Researcher: The target is a PTS EIIA type-4 domain-containing protein from Enterobacteriaceae: MEIMTNLLIVSHGNFASTLLETSEMFIGKSEIVKAINYMPEESPDLLYQKIEEAIKGNSNPDGVIIFCDMKGGSPANVAMKLASNNKNIKIVTGVNIPVIVEAITLAEDENVDELIQSLSKIIPNSVEII

The starting binder is a nanobody: QVQLVESGGGLVQAGGSLRLSCAASGSIDFILLSGWYRQAPGKQRELVATIVALGTIKYADSVKGRFTISRDNAKNTVYLQMNSLKPEDTAVYYCRHRFSSGGRRFDYWGQGTQVTVSS

Folding the sequences together gives this model.
Amino acid sequence: MEIMTNLLIVSHGNFASTLLETSEMFIGKSEIVKAINYMPEESPDLLYQKIEEAIKGNSNPDGVIIFCDMKGGSPANVAMKLASNNKNIKIVTGVNIPVIVEAITLAEDENVDELIQSLSKIIPNSVEII
Amino acid sequence: QVQLVESGGGLVQAGGSLRLSCAASGSIDFILLSGWYRQAPGKQRELVATIVALGTIKYADSVKGRFTISRDNAKNTVYLQMNSLKPEDTAVYYCRHRFSSGGRRFDYWGQGTQVTVSS
Repeated sequence: MEIMTNLLIVSHGNFASTLLETSEMFIGKSEIVKAINYMPEESPDLLYQKIEEAIKGNSNPDGVIIFCDMKGGSPANVAMKLASNNKNIKIVTGVNIPVIVEAITLAEDENVDELIQSLSKIIPNSVEII
Repeated sequence: QVQLVESGGGLVQAGGSLRLSCAASGSIDFILLSGWYRQAPGKQRELVATIVALGTIKYADSVKGRFTISRDNAKNTVYLQMNSLKPEDTAVYYCRHRFSSGGRRFDYWGQGTQVTVSS
């Protein structure tokens, strides 16, 4: 299977791994996405290294989308620092289950630029008041 | 297991309309993506339209404004309304469903239905 994009979820605490596990209940297991948890005792420098290593660990890194829990937190700030040195890194904050499910689904057929365009249409409707 | 049943193709004059349908039957937990693709003689299969689980739709540029994809989730059925048909739309049209069942992901294609647009 050709991998068009790489997806990474980074969060305070266990949110990233739990979000991925729950999303896999809808879509089945997927190898195109990894989760990185940022625990209270860890430093931002260690988080930077973990993200950098996860990106380099992909066999065909044509680009990556880093999904973060919250804008202004260390996961997002570290991701932005990485992205400042690499135009192929895109960042999405405030991630939720619908966004991750759709991103994994579309990533098999879309490159990073196409996927970001698709997500821009998905994200505004991923949370609704009914 | 899962079976895809396509219908709605045929011969139509340019400017006319057709509606394709594709029902998925069997044990499906969650439909991730449904869509329509087409293949004209001597050409590669190309995307026509897709709809993902949340309802976001993608169209090929060549059909925007003329074709409309829709779905009925209760029947696991996807439709393609084709209006203002042109001879260039002549092709075999294939439906596609990507879905999960029993914790596994599947990507199924229909057998294809011929659409022929005469001038």

Where does it sit?

Modeller: On a mostly helical site, where hydrophobic target residues such as F26, I27, P98 and L106 accompany the acidic E102, E108, D109 and E110. The binder's CDR2 covers target E102, while CDR1 and CDR3 reach target F26, I27 and T105. All structures and binding effects here are computed, and would need confirming by experiment.

Researcher: What do the binder substitutions T56S and R98K do?

Modeller: Predicted affinity rises, and this becomes the working design. Binder S56 still rests against target I122. Like the arginine, K98 hydrogen-bonds to the target's T105 backbone and forms salt bridges with its E108 and D109. These unchanged contacts don't explain the gain.

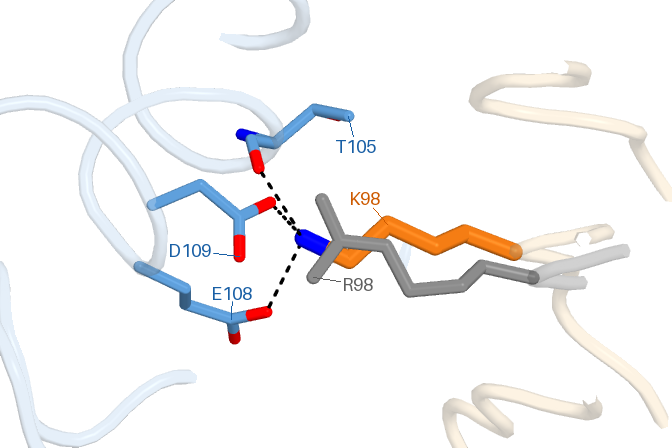
R98K beside target T105, E108 and D109, with the old side chain gray, the new one orange and target residues blue. In every panel, a dashed line is a polar contact in that particular model; the text follows the consensus of the predictions, so the two can differ.

Researcher: And L54N with K98R?

Modeller: That is a poorer predicted binder. Position 54 keeps its backbone hydrogen bond to target E102, but its packing moves from target E102 and S126 to I122. Position 98 keeps its partners. Losing leucine's nonpolar surface may matter, though the returning arginine could contribute.

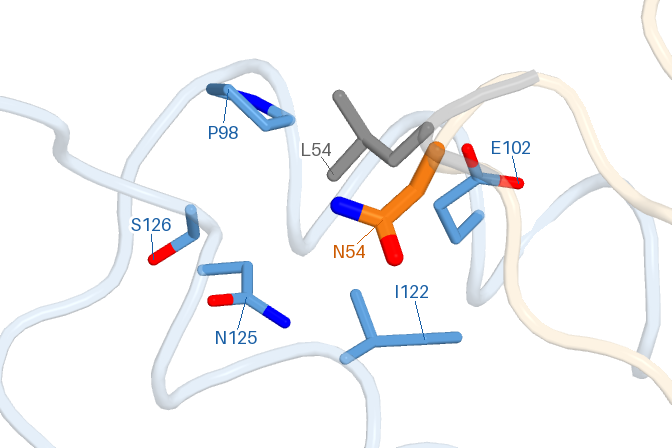
L54N among target P98, E102, I122 and S126.

Researcher: What about F30T and A53S?

Modeller: Predicted affinity is about level, so neither is kept. Binder position 30 only grazes target F26 with either side chain. S53 adds a hydrogen bond to target E102, perhaps worth little more than the bonds to water it replaces.

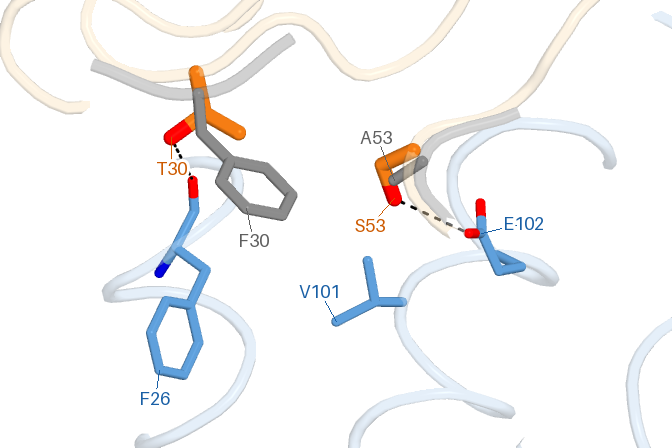
A53S and F30T with target F26, V101 and E102.

Researcher: How do V52L and L54F fare?

Modeller: The modelled interaction gets stronger, and both enter the working design. L52 lies against target E102 and L106, as valine did. F54 stays on target E102 and exchanges S126 for P98 and V101, nonpolar neighbours that plausibly suit a broad ring. Elsewhere, binder F30 settles onto target F26 and I27, while binder S56 leaves target I122. This round cannot apportion the credit.

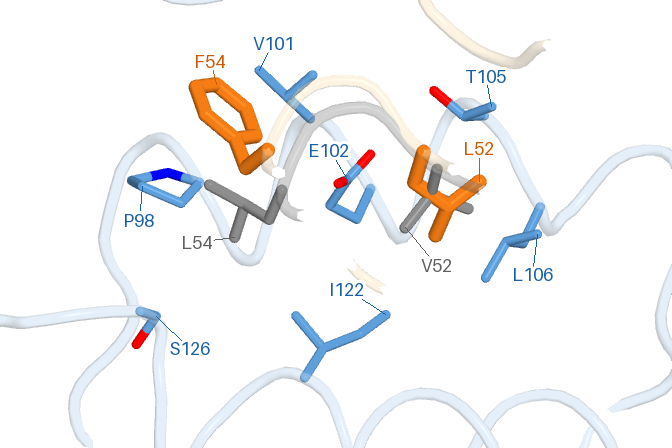
L54F and V52L with target P98, V101, E102 and L106.

Researcher: What happens with G103L and R105Q?

Modeller: Predicted affinity falls sharply. L103 hardly reaches the target, much like the glycine. Q105 keeps contact with target I27 but lacks arginine's salt bridge to E108. The pose shifts too, separating binder L33 from target T105 and binder K58 from target E110. The loop may need glycine's flexibility, but neither substitution is isolated.

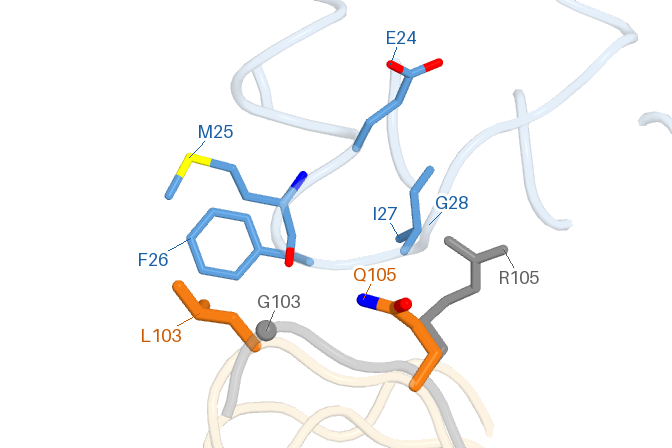
R105Q and G103L near target M25, I27 and G28, with the old binder laid onto the new pose.

Researcher: And L32Q with L52E?

Modeller: The modelled interaction gets much weaker. Binder L32 lay against target I27 and T105, and binder L52 against target E102 and L106. The variant has no reliable placement, so its contacts are unknown. Lost hydrophobic packing and repulsion between glutamates are both plausible causes.

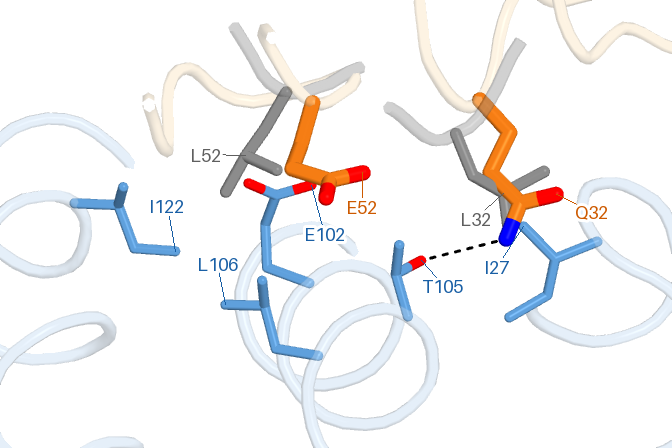
L52E and L32Q with target I27, E102, T105 and L106.

Researcher: How about L32K and F54L?

Modeller: This is a far poorer predicted binder. K32 still touches target I27 and T105, but brings a charge beside a hydrophobic side chain. L54 loses the ring's contact with target V101, and binder R105 comes off target I27. Either substitution could be responsible.

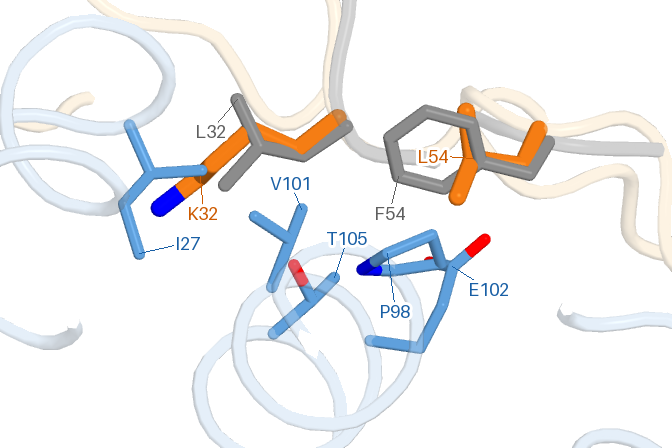
F54L and L32K with target I27, P98, V101, E102 and T105.

Researcher: What comes of G103P and R105K?

Modeller: Predicted affinity falls. Proline, like glycine, only brushes target G28 and K29. K105 retains target I27 and the E108 salt bridge but loses target S30, and binder F30 slips off target I27. Proline's restricted backbone may suit this loop badly.

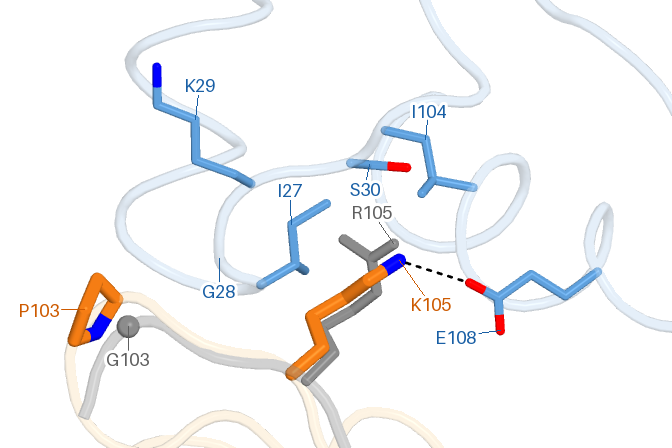
R105K and G103P near target I27, G28, K29, S30 and E108.

Researcher: And L52N with K98R?

Modeller: The pair makes the modelled interaction much weaker. N52 gains a hydrogen bond to target E102 but gives up L106, and binder F54 loses its hold on target E102. R98 keeps lysine's partners. I infer that a hydrophobic residue at 52 helps seat CDR2, although arginine may share the blame.

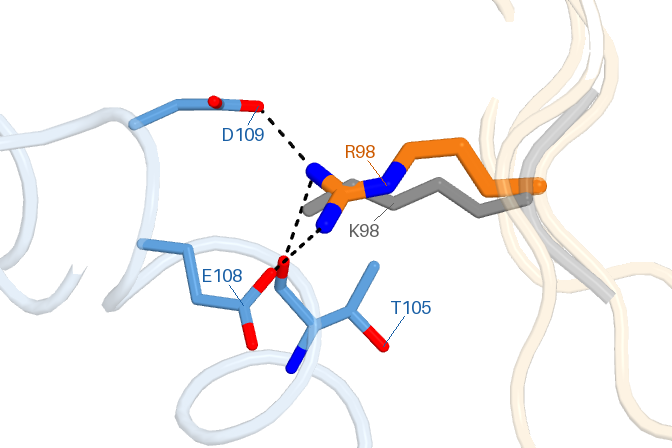
K98R beside target T105, E108 and D109.

Researcher: What do A53L and R105Q give?

Modeller: A better predicted binder, which becomes the working design. Alanine was barely engaging target E102, whereas L53 reaches the ring of target F26. Q105 gives up the salt bridge to target E108 but hydrogen-bonds to the backbone of target I27. Binder F54 adds packing against target I97, and binder S56 and K58 gain hydrogen bonds to target E102 and S118, respectively. Binder K98 loses target D109, and binder F30 loses target I27. R105Q also appeared with G103L, so that loss probably came from G103L or the combination.

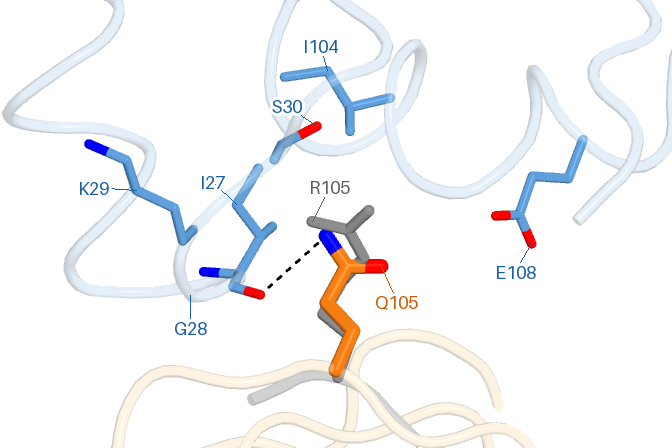
R105Q with target I27, S30 and E108.

Researcher: What is the effect of L52S and F54T?

Modeller: Predicted affinity falls. Both hydroxyl-bearing residues hydrogen-bond to target E102, but packing against target I97, P98, V101 and L106 disappears. Binder L53 also leaves target F26. The new polar bonds apparently cannot replace that hydrophobic coverage.

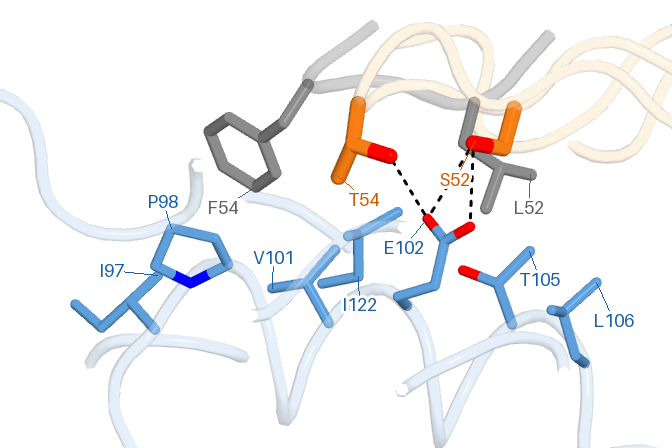
F54T and L52S among target I97, P98, V101, E102 and L106.

Researcher: And G55S with S56K?

Modeller: The modelled interaction gets weaker. Position 55 still only skims target E102. K56 reaches target K121, packing against it and bonding to its backbone, but drops serine's hydrogen bond to target E102. Binder K58 also loses target S118. A long, positive side chain may be unwelcome beside the target's lysine.

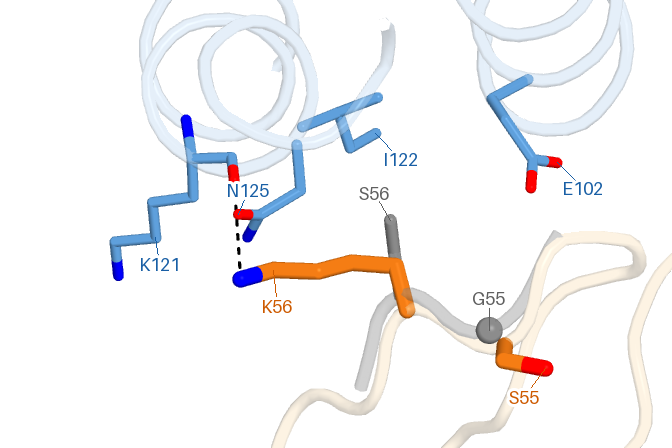
S56K and G55S near target E102, K121 and I122.

Researcher: How do S56R and S100R compare with the working design?

Modeller: They make a far poorer predicted binder. R56 loses the bond to target E102 and puts its charge near target K121, where repulsion is likely. R100 lies against target F26 and I27 without serine's hydrogen bond to the F26 backbone. The backbone bond between binder G103 and target K29 goes too, so both loops may pay.

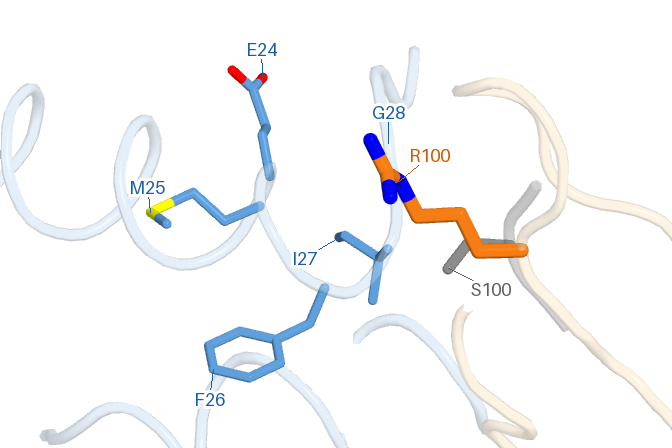
S100R beside target M25, F26 and I27.

Researcher: What about L33V and K98R?

Modeller: Predicted affinity falls steeply. The shorter valine scarcely reaches target T105, where leucine packed. R98 keeps the salt bridge to target E108 but loses the bond to the T105 backbone, and binder R96 parts from target D109. Together they appear to loosen the grip on this helix.

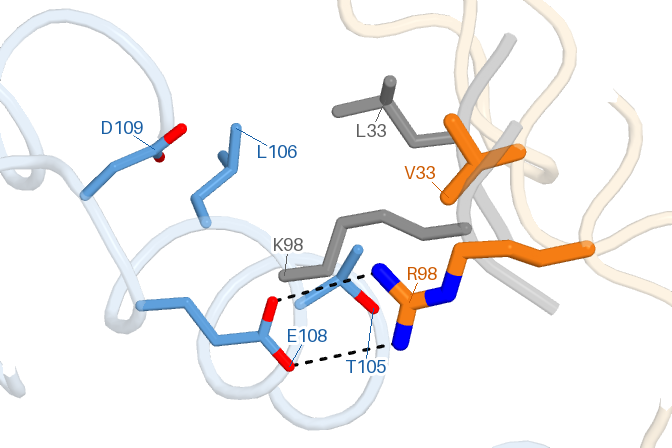
K98R and L33V with target T105, E108 and D109.

Researcher: And L53K with S100N?

Modeller: The modelled interaction is essentially unchanged, and the working design stays. K53 touches target F26 as leucine did, presumably through its carbon chain. N100 keeps the bond to the target's F26 backbone and adds one to M25. Meanwhile binder F54 loses target I97 and binder S56 loses target E102, so gains and losses may cancel.

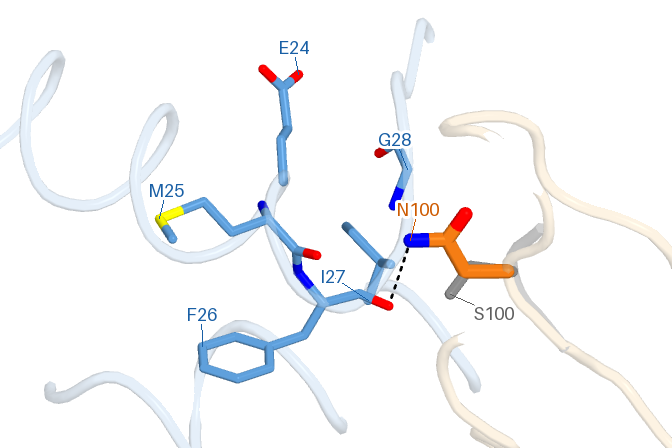
S100N beside target M25, F26 and I27.

Researcher: What follows from F54L and S56T?

Modeller: A large fall in predicted affinity. L54 retains target P98 and E102 but misses I97 and V101. T56 stays against target I122 without the hydrogen bond to E102, and binder L53 leaves target F26. Both rounds containing F54L suggest that the ring matters, though neither tests it alone.

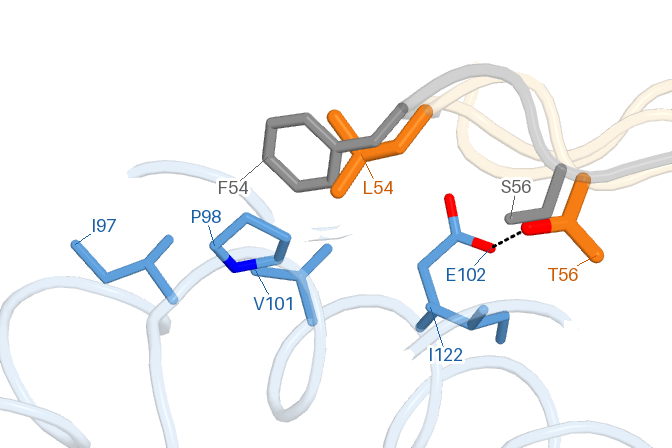
F54L and S56T among target I97, P98, V101, E102 and I122.

Researcher: How about G55S and R104I?

Modeller: Predicted affinity hardly moves, so neither is carried forward. S55 gains a backbone hydrogen bond to target E102, without evident benefit. Binder R104 only grazed target G28 and I27, and isoleucine finds no lasting contact, suggesting a peripheral position.

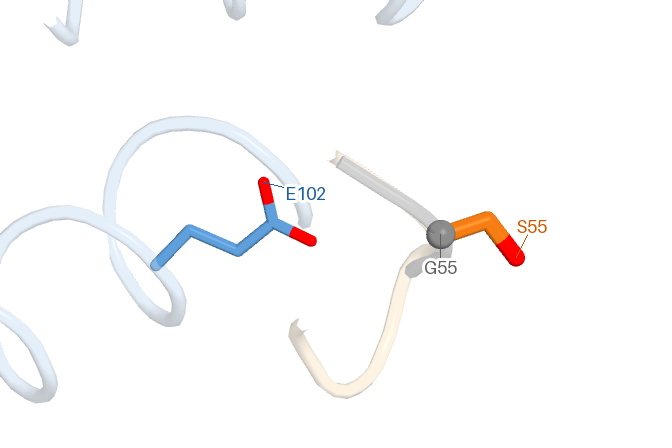
G55S beside target E102.

Researcher: And S56L with K98T?

Modeller: The modelled interaction gets far weaker. L56 rests against target K121 and I122, but its side chain cannot hydrogen-bond to E102. T98 loses both the target's T105 backbone and the E108 salt bridge, probably because it is short and uncharged.

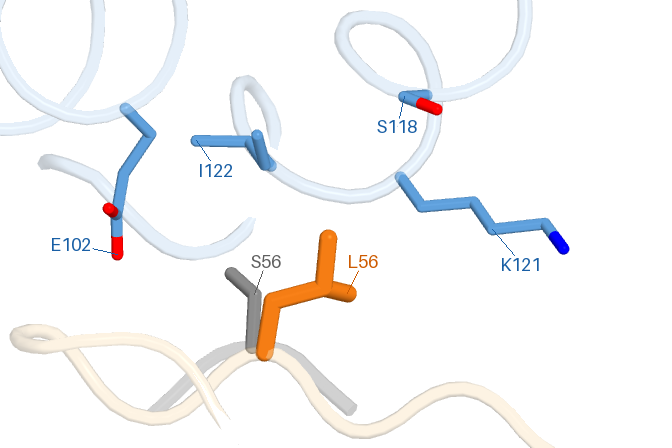
S56L near target E102, S118, K121 and I122.

Researcher: Which design is best overall?

Modeller: The working design carrying V52L, A53L, L54F, T56S, R98K and R105Q. It is a far better predicted binder than the start, with a confidently modelled interface: QVQLVESGGGLVQAGGSLRLSCAASGSIDFILLSGWYRQAPGKQRELVATILLFGSIKYADSVKGRFTISRDNAKNTVYLQMNSLKPEDTAVYYCRHKFSSGGRQFDYWGQGTQVTVSS

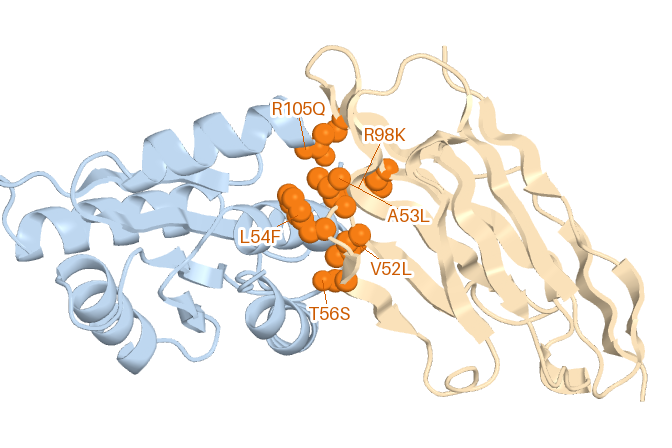
The whole final complex, with the target pale blue, the binder pale orange and side chains that differ from the start as orange spheres.

Researcher: What does this target want from a binder?

Modeller: The substitutions came in pairs, so preferences at single positions are inferences. The predictions favor hydrophobic coverage: an aromatic ring at binder 54 over target I97, P98 and V101, and leucines at binder 32, 33 and 52 against target I27, T105 and L106, respectively. Binder 53 seems to suit a side chain long enough to reach target F26.

Around that packing, they favor a small serine at binder 56 near target E102, and lysine at binder 98 for target T105 and E108. Binder K58 and R96 pair with target E110 and D109. Neutral hydrogen-bonding residues at binder 100 and 105 suit the target's backbone at F26 and I27.

They disfavor polar or charged replacements at binder 32, 52 and 54, long side chains at 56, arginine at 100, and giving up glycine at 103. An extra hydrogen bond to target E102 is not predicted to make up for lost hydrophobic packing.